The target was a bacterial mismatch-specific DNA-glycosylase.

Target sequence: MFSRSSLSEVILADAIRPRLRLVFCGTALGTVAARKRAYYAGPGNAFYETLWRIGMTPRRLQPAEYPELLEYGIGLTDICKTRSGSDQEVGRGAFDVERLTALLEENRPGWIAFNGKNSASGAFGHPVDYGPQAERFAGVAAFVLPSTSGAARRYWDIAHWQELARLV

Starting minibinder sequence: PAGHPSAKMSPSEAASMLGRQLENGVSPETLAERVERARALFSPADYAELLRRFEAMLREWARRQ

Modelled complex:
């Protein structure tokens, strides 16, 4: 008899389907996002405002509306599905690169865009710079973005998000 | 697809989205292509509204260049 433990361990399911133009991948849900069961739902996270500003959504979505992104050709995942919190709290030992690889091989999106260097460097296994990557991940074109959780910091710049919008 | 109008959008929403793409540096030529593809997604009346709004935004944007 098979256990159903895998469903009880995932905090929030991926928002994904085959052949999306773009899938965003963060590290893990923040604490508030996990409580609300919505991607990027923490106060001050600039994800939905940024998508609206760069013209990827027709309006500024509320976090609970994230499933609507599929209608716009956009999916959401994280490299860690089983923990929540800050990047420090989650820790790199909880990254599941094999799962992320299989997800991309199965769904074959046009792009994967990492929302932050932490998830990106975890996925690639080496340090990365912002921008389009020469190296594909799981056969998929990859882009690394400054994290929207850090958008209030003085060195955060929307320019790489704007560059992504021009490429996808 | 990401960045393209969809049948779920009103013409106003689609035009506004494309306008923000224009302000972010997506070329008018690329945007015109996205508008042309949208013809199949909207009723003739809605498509005419999208065109009207898009053309107005291009004129305003060009004036500011």
């Amino acid at each position: 008899m098979f256990s159903r433990s895998s469903l009880s361990e995932v905090i929030l399911a991926d928002a994904i389907r085959p052949r999306l133009r773009l899938v965003f991948c963060g590290t893990a849900l923040g604490t508030v996002a996990a409580r609300k069961r919505a991607y990027y739902a923490g106060p001050g996270n600039a994800f939905y405002e940024t998508l609206w500003r760069i013209g990827m959504t027709p309006r500024r979505l509320q976090p609970a509306e994230y499933p609507e992104l599929l209608e716009y050709g956009i999916g959401l995942t994280d490299i860690c599905k089983t923990r929540s919190g800050s990047d420090q709290e989650v820790g790199r030992g909880a990254f599941d690169v094999e799962r992320l690889t299989a997800l991309l091989e199965e769904n074959r999106p046009g792009w994967i865009a990492f929302n932050g260097k932490n998830s990106a460097s975890g996925a690639f296994g080496h340090p990365v710079d912002y921008g389009p990557q020469a190296e594909r991940f799981a056969g998929v074109a990859a882009f690394v973005l400054p994290s929207t959780s850090g958008a209030a910091r003085r060195y955060w710049d929307i320019a790489h998000w704007q560059e992504l919008a021009r490429l996808v | 697809p990401a960045g393209h109008p969809s049948a779920k959008m009103s013409p106003s929403e689609a035009a506004s989205m494309l306008g923000r793409q224009l302000e972010n540096g997506v070329s008018p030529e690329t945007l015109a292509e996205r508008v042309e593809r949208a013809r199949a997604l909207f009723s003739p009346a809605d498509y005419a509204e999208l065109l009207r709004r898009f053309e107005a935004m291009l004129r305003e944007w060009a004036r500011r260049q």

All structures and effects on binding described here were computed, and none was tested experimentally.

The binder mutations p.Met9Ser + p.Arg20Thr + p.Asn24Ile ranked far worse than the starting design. Met9 had rested against target Pro58 and Tyr72. In helix 1, Arg20 had hydrogen-bonded to the backbone of target Trp52 and Thr57, and Asn24 to target Arg53, Gln162 and Arg166. The mutant could not be placed reliably on the target. Threonine lacks the reach of arginine, and the isoleucine side chain cannot form hydrogen bonds, but the individual effects were not separable. The starting design remained the working design.

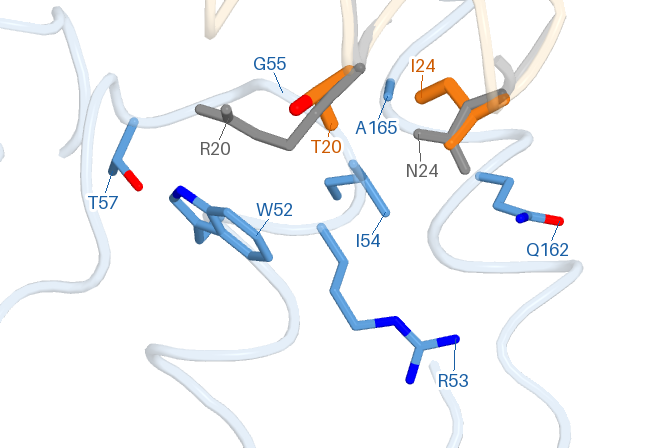
Mutations p.Arg20Thr and p.Asn24Ile, laid onto the earlier pose near target Trp52, Arg53, Thr57 and Gln162, with old side chains in gray, new ones in orange and target residues in blue. Only one of the repeated predictions is pictured each time, with dashes for its possible hydrogen bonds; some don't hold up in repeat predictions, and the text doesn't count them.

With p.Ala7Pro + p.Arg34Lys + p.Leu41Val, predicted binding was improved. Arg34, in helix 2, had donated a hydrogen bond to the backbone of target Val168, whereas Lys34 found no stable partner. Loop position 7 and helix 2 position 41 made no consistent contact before or after. The contacts therefore did not explain the gain, although proline may have stiffened the loop. All three mutations entered the working design.

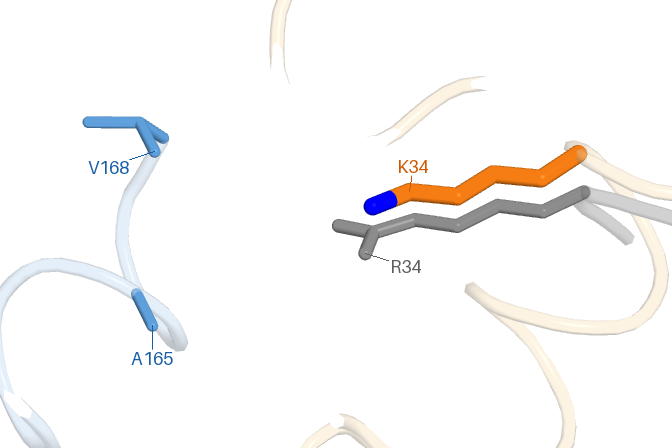
Mutation p.Arg34Lys, with target Ala165 and Val168.

The combination p.Glu13Asp + p.Lys34Arg + p.Asp46Asn was disfavored by the calculation. Arg34 recovered its hydrogen bond to the target Val168 backbone. Asp13 in helix 1 only grazed target Pro58, as Glu13 had, and position 46 in helix 3 remained without a regular partner. Restoring a hydrogen bond was thus not sufficient to improve this design, which was discarded without the loss being traced to one mutation.

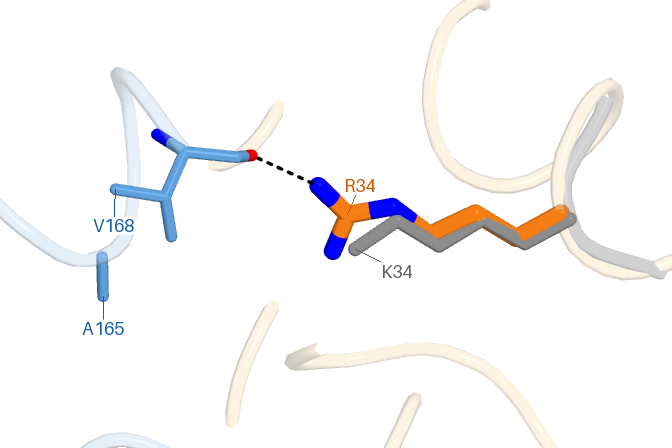
Mutation p.Lys34Arg, with target Ala165 and Val168.

On its own, p.Arg20Glu greatly reduced predicted binding. Arg20 had lain against target Trp52 and hydrogen-bonded to the backbone of Trp52 and Thr57; with glutamate, no well-defined complex emerged. Backbone carbonyls accept hydrogen bonds, so a shorter, negatively charged side chain with no donor was probably a poor match for this site. Arg20 was retained.

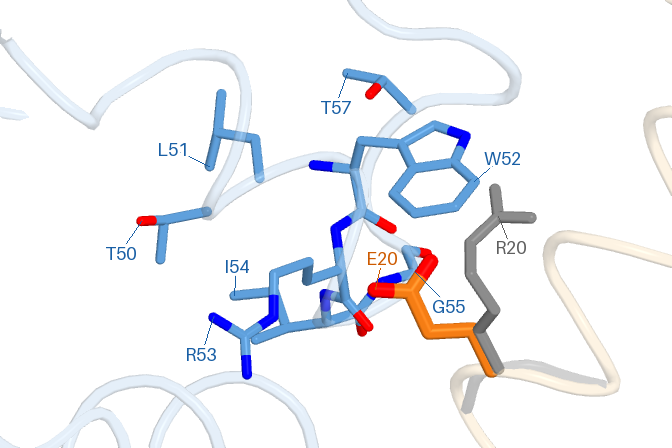
Mutation p.Arg20Glu, laid onto the earlier pose beside target Trp52, Arg53 and Thr57.

The design carrying p.Gln21Glu also ranked far worse. Gln21, in helix 1, had sat against target Gly55 and hydrogen-bonded to its backbone, and the mutant's binding mode was uncertain. Because glutamate has nearly the same shape as glutamine, the likely cause was chemical: an amide donor was replaced by a negative charge close to the target backbone. The mutation was dropped.

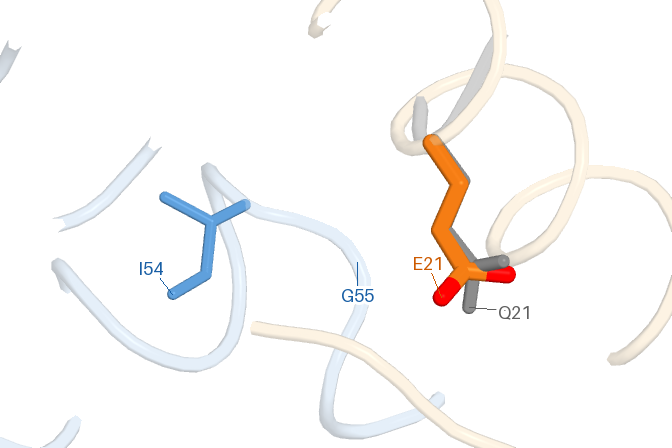
Mutation p.Gln21Glu, laid onto the earlier pose next to target Ile54 and Gly55.

The calculation favored p.Gly3Tyr, in the binder's N-terminal loop. Gly3 had brushed target Gly55, Met56 and Tyr72, whereas Tyr3 made no persistent contact and the binder shifted. Binder Ala2 lost its packing on target Arg21 and its backbone hydrogen bond with target Tyr72, and Met9 left target Pro58. In exchange, binder Glu13, Met17 and Arg20 gained packing on target Pro58, Met56 and Gly55, respectively. The benefit appeared indirect, perhaps because displacing the loop let helix 1 settle more closely. Tyr3 was carried forward.

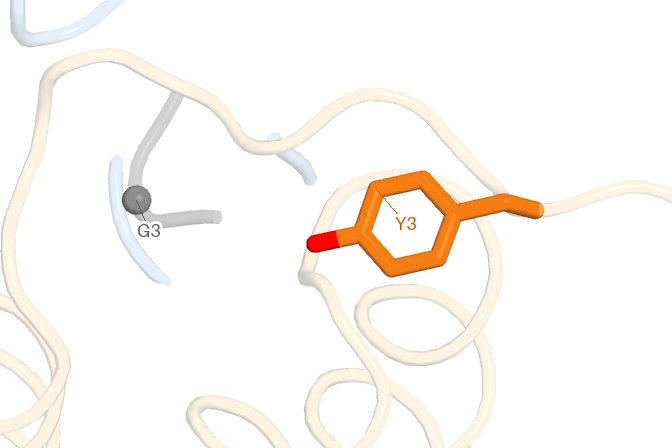
Mutation p.Gly3Tyr, with the old binder laid onto the new pose and no target residue near enough to be drawn.

Predicted binding fell sharply with p.His4Phe + p.Ser16Ala + p.Ala40Pro. Ser16 in helix 1 had lightly touched target Pro58, and none of the new residues engaged the target consistently. The binder moved, gaining hydrogen bonds from Arg20 to the target Thr57 backbone and from Asn24 to target Gln162. However, Arg20 lost its packing on target Gly55, and Lys34 lost a hydrogen bond it had by then formed to the target Arg166 backbone. Proline may have distorted helix 2, although its effect was not isolated. The working design was unchanged.

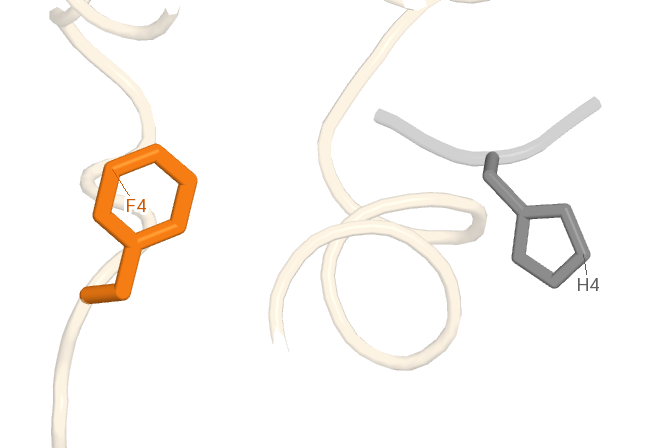
Mutation p.His4Phe, with the old binder laid onto the new pose and no target residue within drawing range.

The helix 2 mutation p.Arg37Glu was strongly disfavored. Arg37 had made only marginal contact with target Val168, while Glu37 formed a salt bridge with target Arg21. In the accompanying shift, Lys34 lost its hydrogen bonds to the backbone of target Ala165 and Arg166, and Arg20 left target Gly55. New contacts from Arg20 to target Thr57 and from Asn24 to target Ile54 and Gln162 did not compensate. The salt bridge may have drawn helix 2 away from a better position. Arg37 was kept.

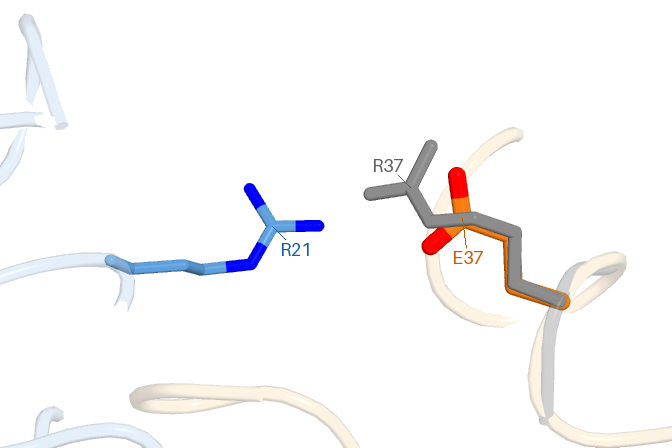
Mutation p.Arg37Glu and target Arg21, with the old binder laid onto the new pose.

A design with p.Met9Glu + p.Ser16Asp + p.Gln21Glu ranked far below the working design. Met9 had contacted target Tyr72, Ser16 had been at the edge of target Pro58, and Gln21 had bonded to the target Gly55 backbone. With acidic residues at these positions, no dependable pose was obtained. Glu21 had already been damaging alone, so this rejected design revealed little about the other two mutations.

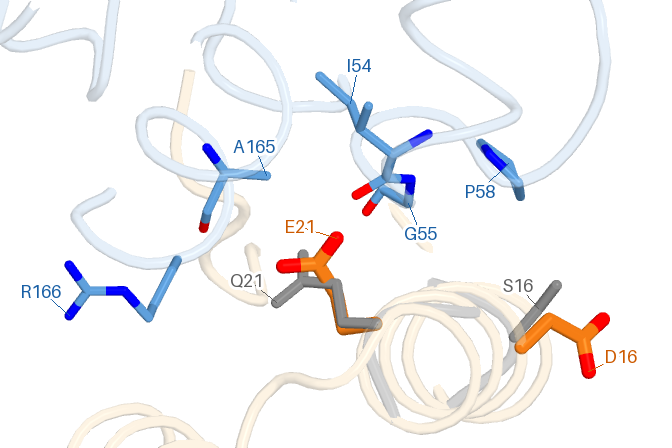
Mutations p.Gln21Glu and p.Ser16Asp, laid onto the earlier pose near target Ile54, Gly55 and Pro58.

Introducing p.Glu13Phe caused a large reduction in predicted binding. Glu13 had packed against target Pro58, and the phenylalanine design could not be positioned with confidence. Aromatic rings often pack well against proline, but this one may have been too bulky or rigid for the available space, and it also removed a polar group. Glu13 stayed.

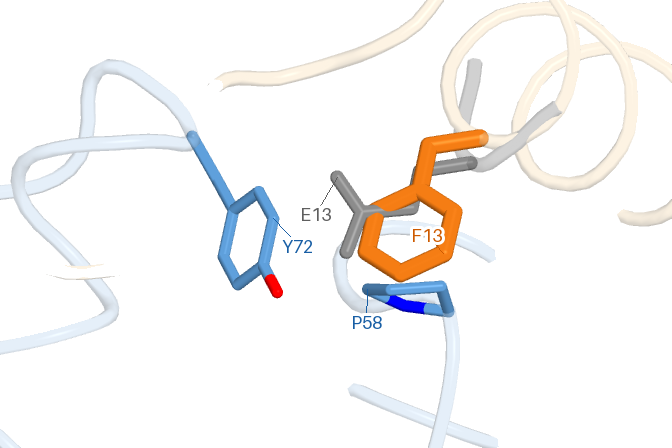
Mutation p.Glu13Phe, with target Pro58 and Tyr72.

The p.Met17Ile design ranked worse. Both methionine and isoleucine at this helix 1 position lay against target Gly55, Met56, Thr57 and Pro58, so the contacts alone did not explain the difference. The flexible, unbranched methionine may have followed this loop more closely than the β-branched isoleucine, which is also less favorable in a helix. Met17 was retained.

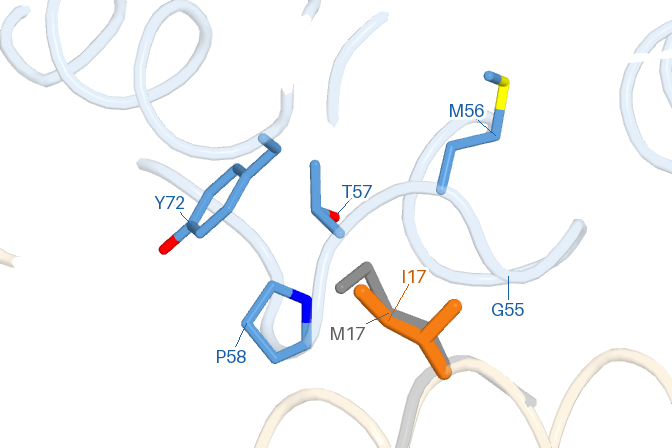
Mutation p.Met17Ile, with target Gly55, Met56, Thr57 and Pro58.

The set p.Met9Phe + p.Arg20Gln + p.Arg37Lys was heavily disfavored by the calculation. Met9 had packed against target Tyr72, Arg20 against target Trp52, Arg53 and Gly55, and Arg37 had just reached target Val168. The mutant had no clearly defined position on the target. Loss of Arg20 was a plausible cause, since glutamine is shorter and uncharged, but the other mutations could have contributed. None was adopted.

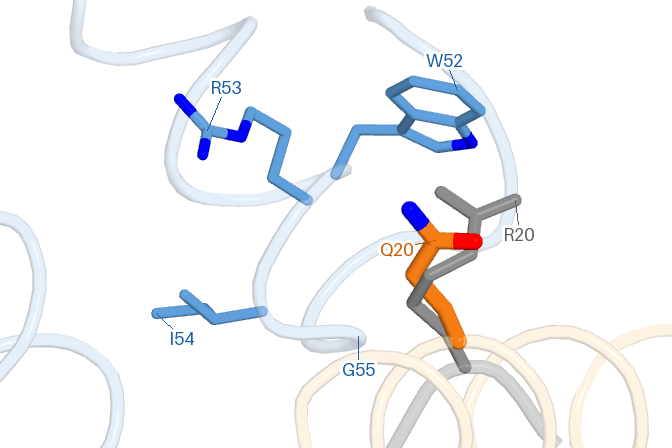
Mutation p.Arg20Gln, with target Trp52, Arg53, Ile54 and Gly55.

With p.Asn24Phe, predicted binding was essentially unchanged. The hydrogen bond from Asn24 to the target Arg53 backbone gave way to packing of the ring against target Ile54 and Gln162. As the binder shifted, Arg20 and Gln21 gained hydrogen bonds to the backbone of target Thr57 and Ile54, respectively, while Arg20 lost contact with target Gly55. These exchanges apparently balanced, suggesting that the site could take either a polar or an aromatic side chain. The working design kept Asn24.

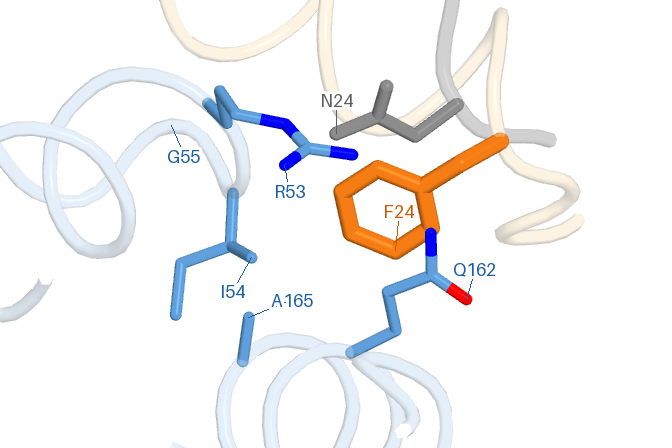
Mutation p.Asn24Phe, with target Arg53, Ile54 and Gln162.

The single mutation p.Lys34Gln ranked far worse. Lys34 had hydrogen-bonded to the backbone of target Ala165 and Arg166, whereas Gln34 merely skimmed target Arg21. The binder was displaced: Ala2 met target Ala165 and His4 bonded to target Arg21, but both Arg20 and Asn24 lost their contacts with target Arg53. Ala165 and Arg166 lie at the C-terminal end of a target helix, where exposed carbonyls suit a positive charge, and neutral glutamine was probably a poor substitute. Lys34 was preserved.

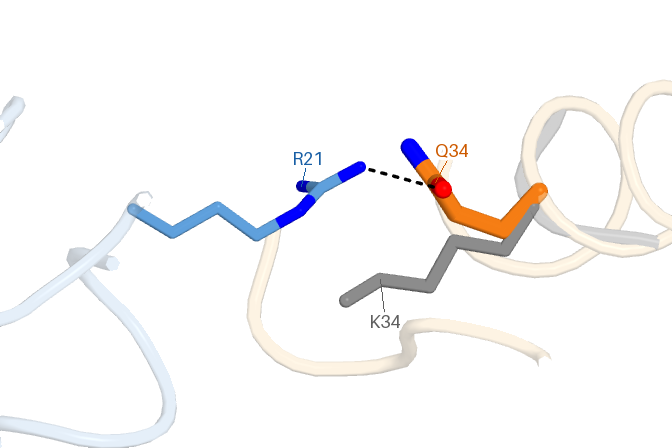
Mutation p.Lys34Gln and target Arg21, with the old binder laid onto the new pose.

Predicted binding was greatly reduced by p.Arg20His. In place of the arginine's packing against target Trp52, Arg53 and Gly55, the calculation gave no convincing arrangement of the complex. Histidine can donate hydrogen bonds, but it is shorter and mostly neutral. Together with the glutamate result, this suggested that the site needed the reach and positive charge of arginine, which was kept.

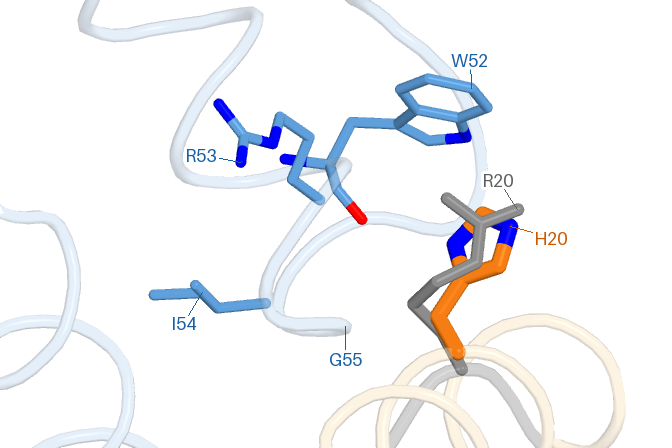
Mutation p.Arg20His, with target Trp52, Arg53, Ile54 and Gly55.

The calculation strongly disfavored p.Lys8Arg + p.Thr30Glu + p.Lys34Ser. Loop residue Lys8 had touched target Glu71 while lying near the like charge of target Arg17; Arg8 formed salt bridges with target Glu68 and Glu71. Position 30 in helix 2 remained at the fringe of target Arg166. Ser34 lost the lysine's backbone hydrogen bonds, and in the shifted pose Arg20 left target Gly55. Binder Ser6, Met9 and Asn24 gained contacts with target Tyr72, Pro58 and Arg166, respectively. The result was consistent with Lys34 mattering more than these gains, although its loss was not isolated here. The design was set aside.

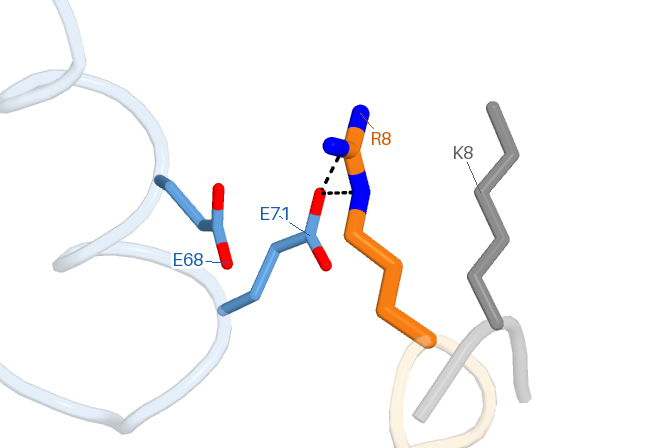
Mutation p.Lys8Arg with target Glu68 and Glu71, the old binder being laid onto the new pose.

Combining p.Met9Asn + p.Gln21Leu + p.Val26Met gave a far worse ranking. Met9 had contacted target Tyr72, Gln21 had hydrogen-bonded to target Gly55, and loop residue Val26 had rested on target Arg166. The mutant's placement could not be established. Leucine, like glutamate, lacks the side-chain donor of Gln21, which offered one possible explanation among the simultaneous changes. All three original residues were kept.

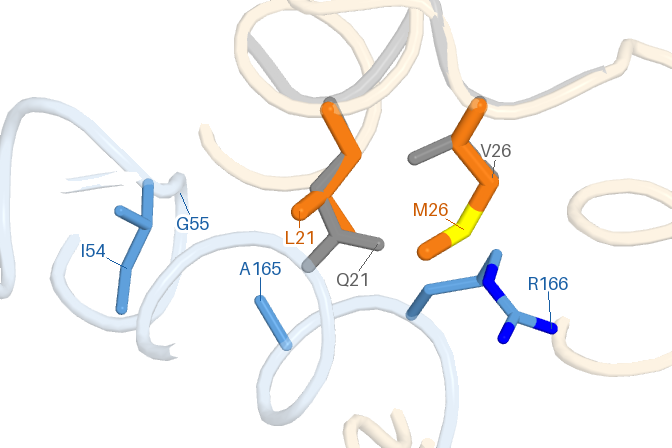
Mutations p.Gln21Leu and p.Val26Met, laid onto the earlier pose near target Ile54, Gly55, Ala165 and Arg166.

The helix 1 mutation p.Ala15Leu improved predicted binding. Neither alanine nor leucine contacted the target consistently, but neighboring Ser16 now packed against target Pro58 and hydrogen-bonded to its backbone. The larger side chain may have adjusted packing within the binder and thereby presented Ser16 more favorably. Leu15 joined the working design.

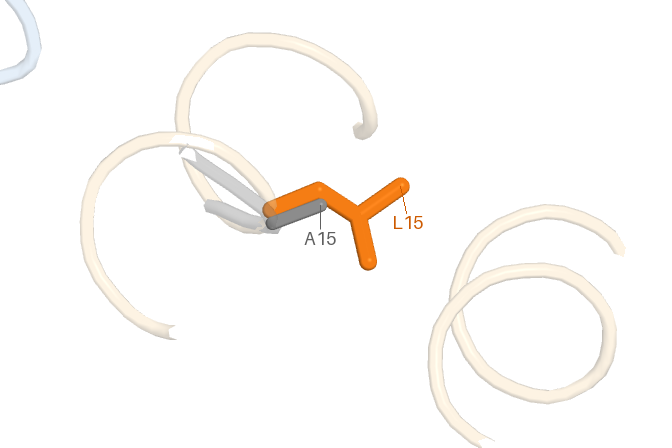
Mutation p.Ala15Leu, with no target residue close enough to be drawn.

The p.Ser6Ile design ranked about level with the working design. Ser6, in the N-terminal loop, had no lasting target contact, whereas Ile6 packed against target Pro67 and Glu71. This extra contact brought no clear benefit, possibly because it was peripheral and came from a flexible segment. The mutation was not carried forward.

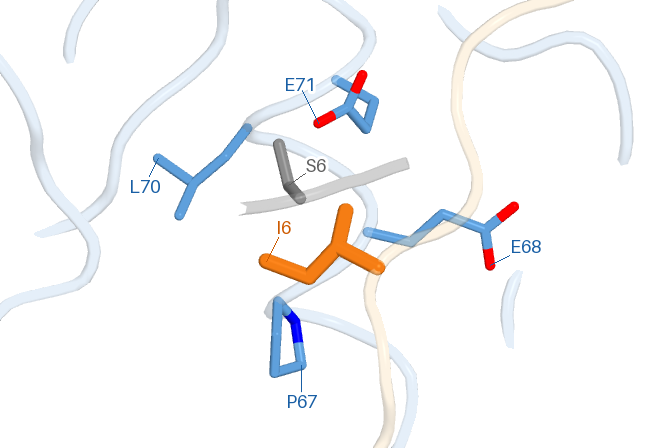
Mutation p.Ser6Ile, with target Pro67, Glu68, Leu70 and Glu71.

The best design overall carried p.Gly3Tyr + p.Ala7Pro + p.Ala15Leu + p.Arg34Lys + p.Leu41Val. It ranked far better than the starting design, and its interface was predicted with confidence.

Final minibinder sequence: PAYHPSPKMSPSEALSMLGRQLENGVSPETLAEKVERARAVFSPADYAELLRRFEAMLREWARRQ

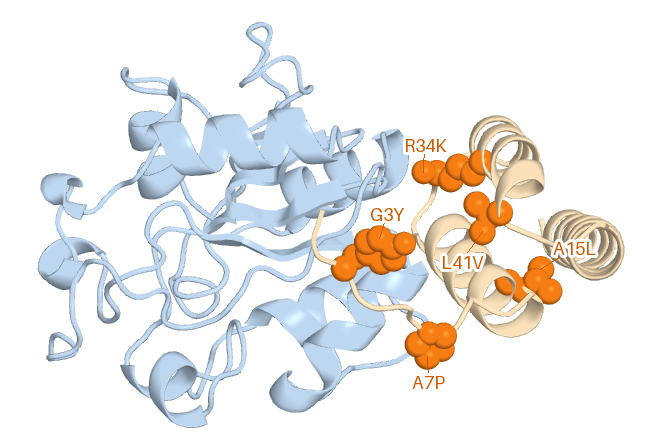
The whole final complex, with the target in pale blue, the binder in pale orange and side chains that differ from the start as orange spheres.

The predictions favored an interface centered on binder helix 1, laid along target Trp52 to Pro58 and relying heavily on the target's backbone. They favored a long, positively charged arginine at binder position 20, a neutral amide donor at 21 against target Gly55, and a flexible hydrophobic methionine at 17. Glu13 and Ser16 packed against target Pro58 and hydrogen-bonded to target Tyr72 and the Pro58 backbone, respectively. Position 24 accepted asparagine or phenylalanine. Binder Met9 and Val26 supplied nonpolar contacts with target Tyr72 and Arg166, although neither was varied alone. On helix 2, the predictions favored positive side chains, with Lys34 and Arg37 bonding to the backbone of target Ala165, Arg166 and Val168.

The calculation disfavored acidic residues at binder positions 20, 21 and 37, histidine at 20, phenylalanine at 13, isoleucine at 17 and loss of the charge at 34. Added salt bridges or packing at the periphery did not by themselves secure better predicted binding. Both single mutations that improved it, at positions 3 and 15, lay outside the contact surface and appeared to act by seating helix 1 more closely on the target.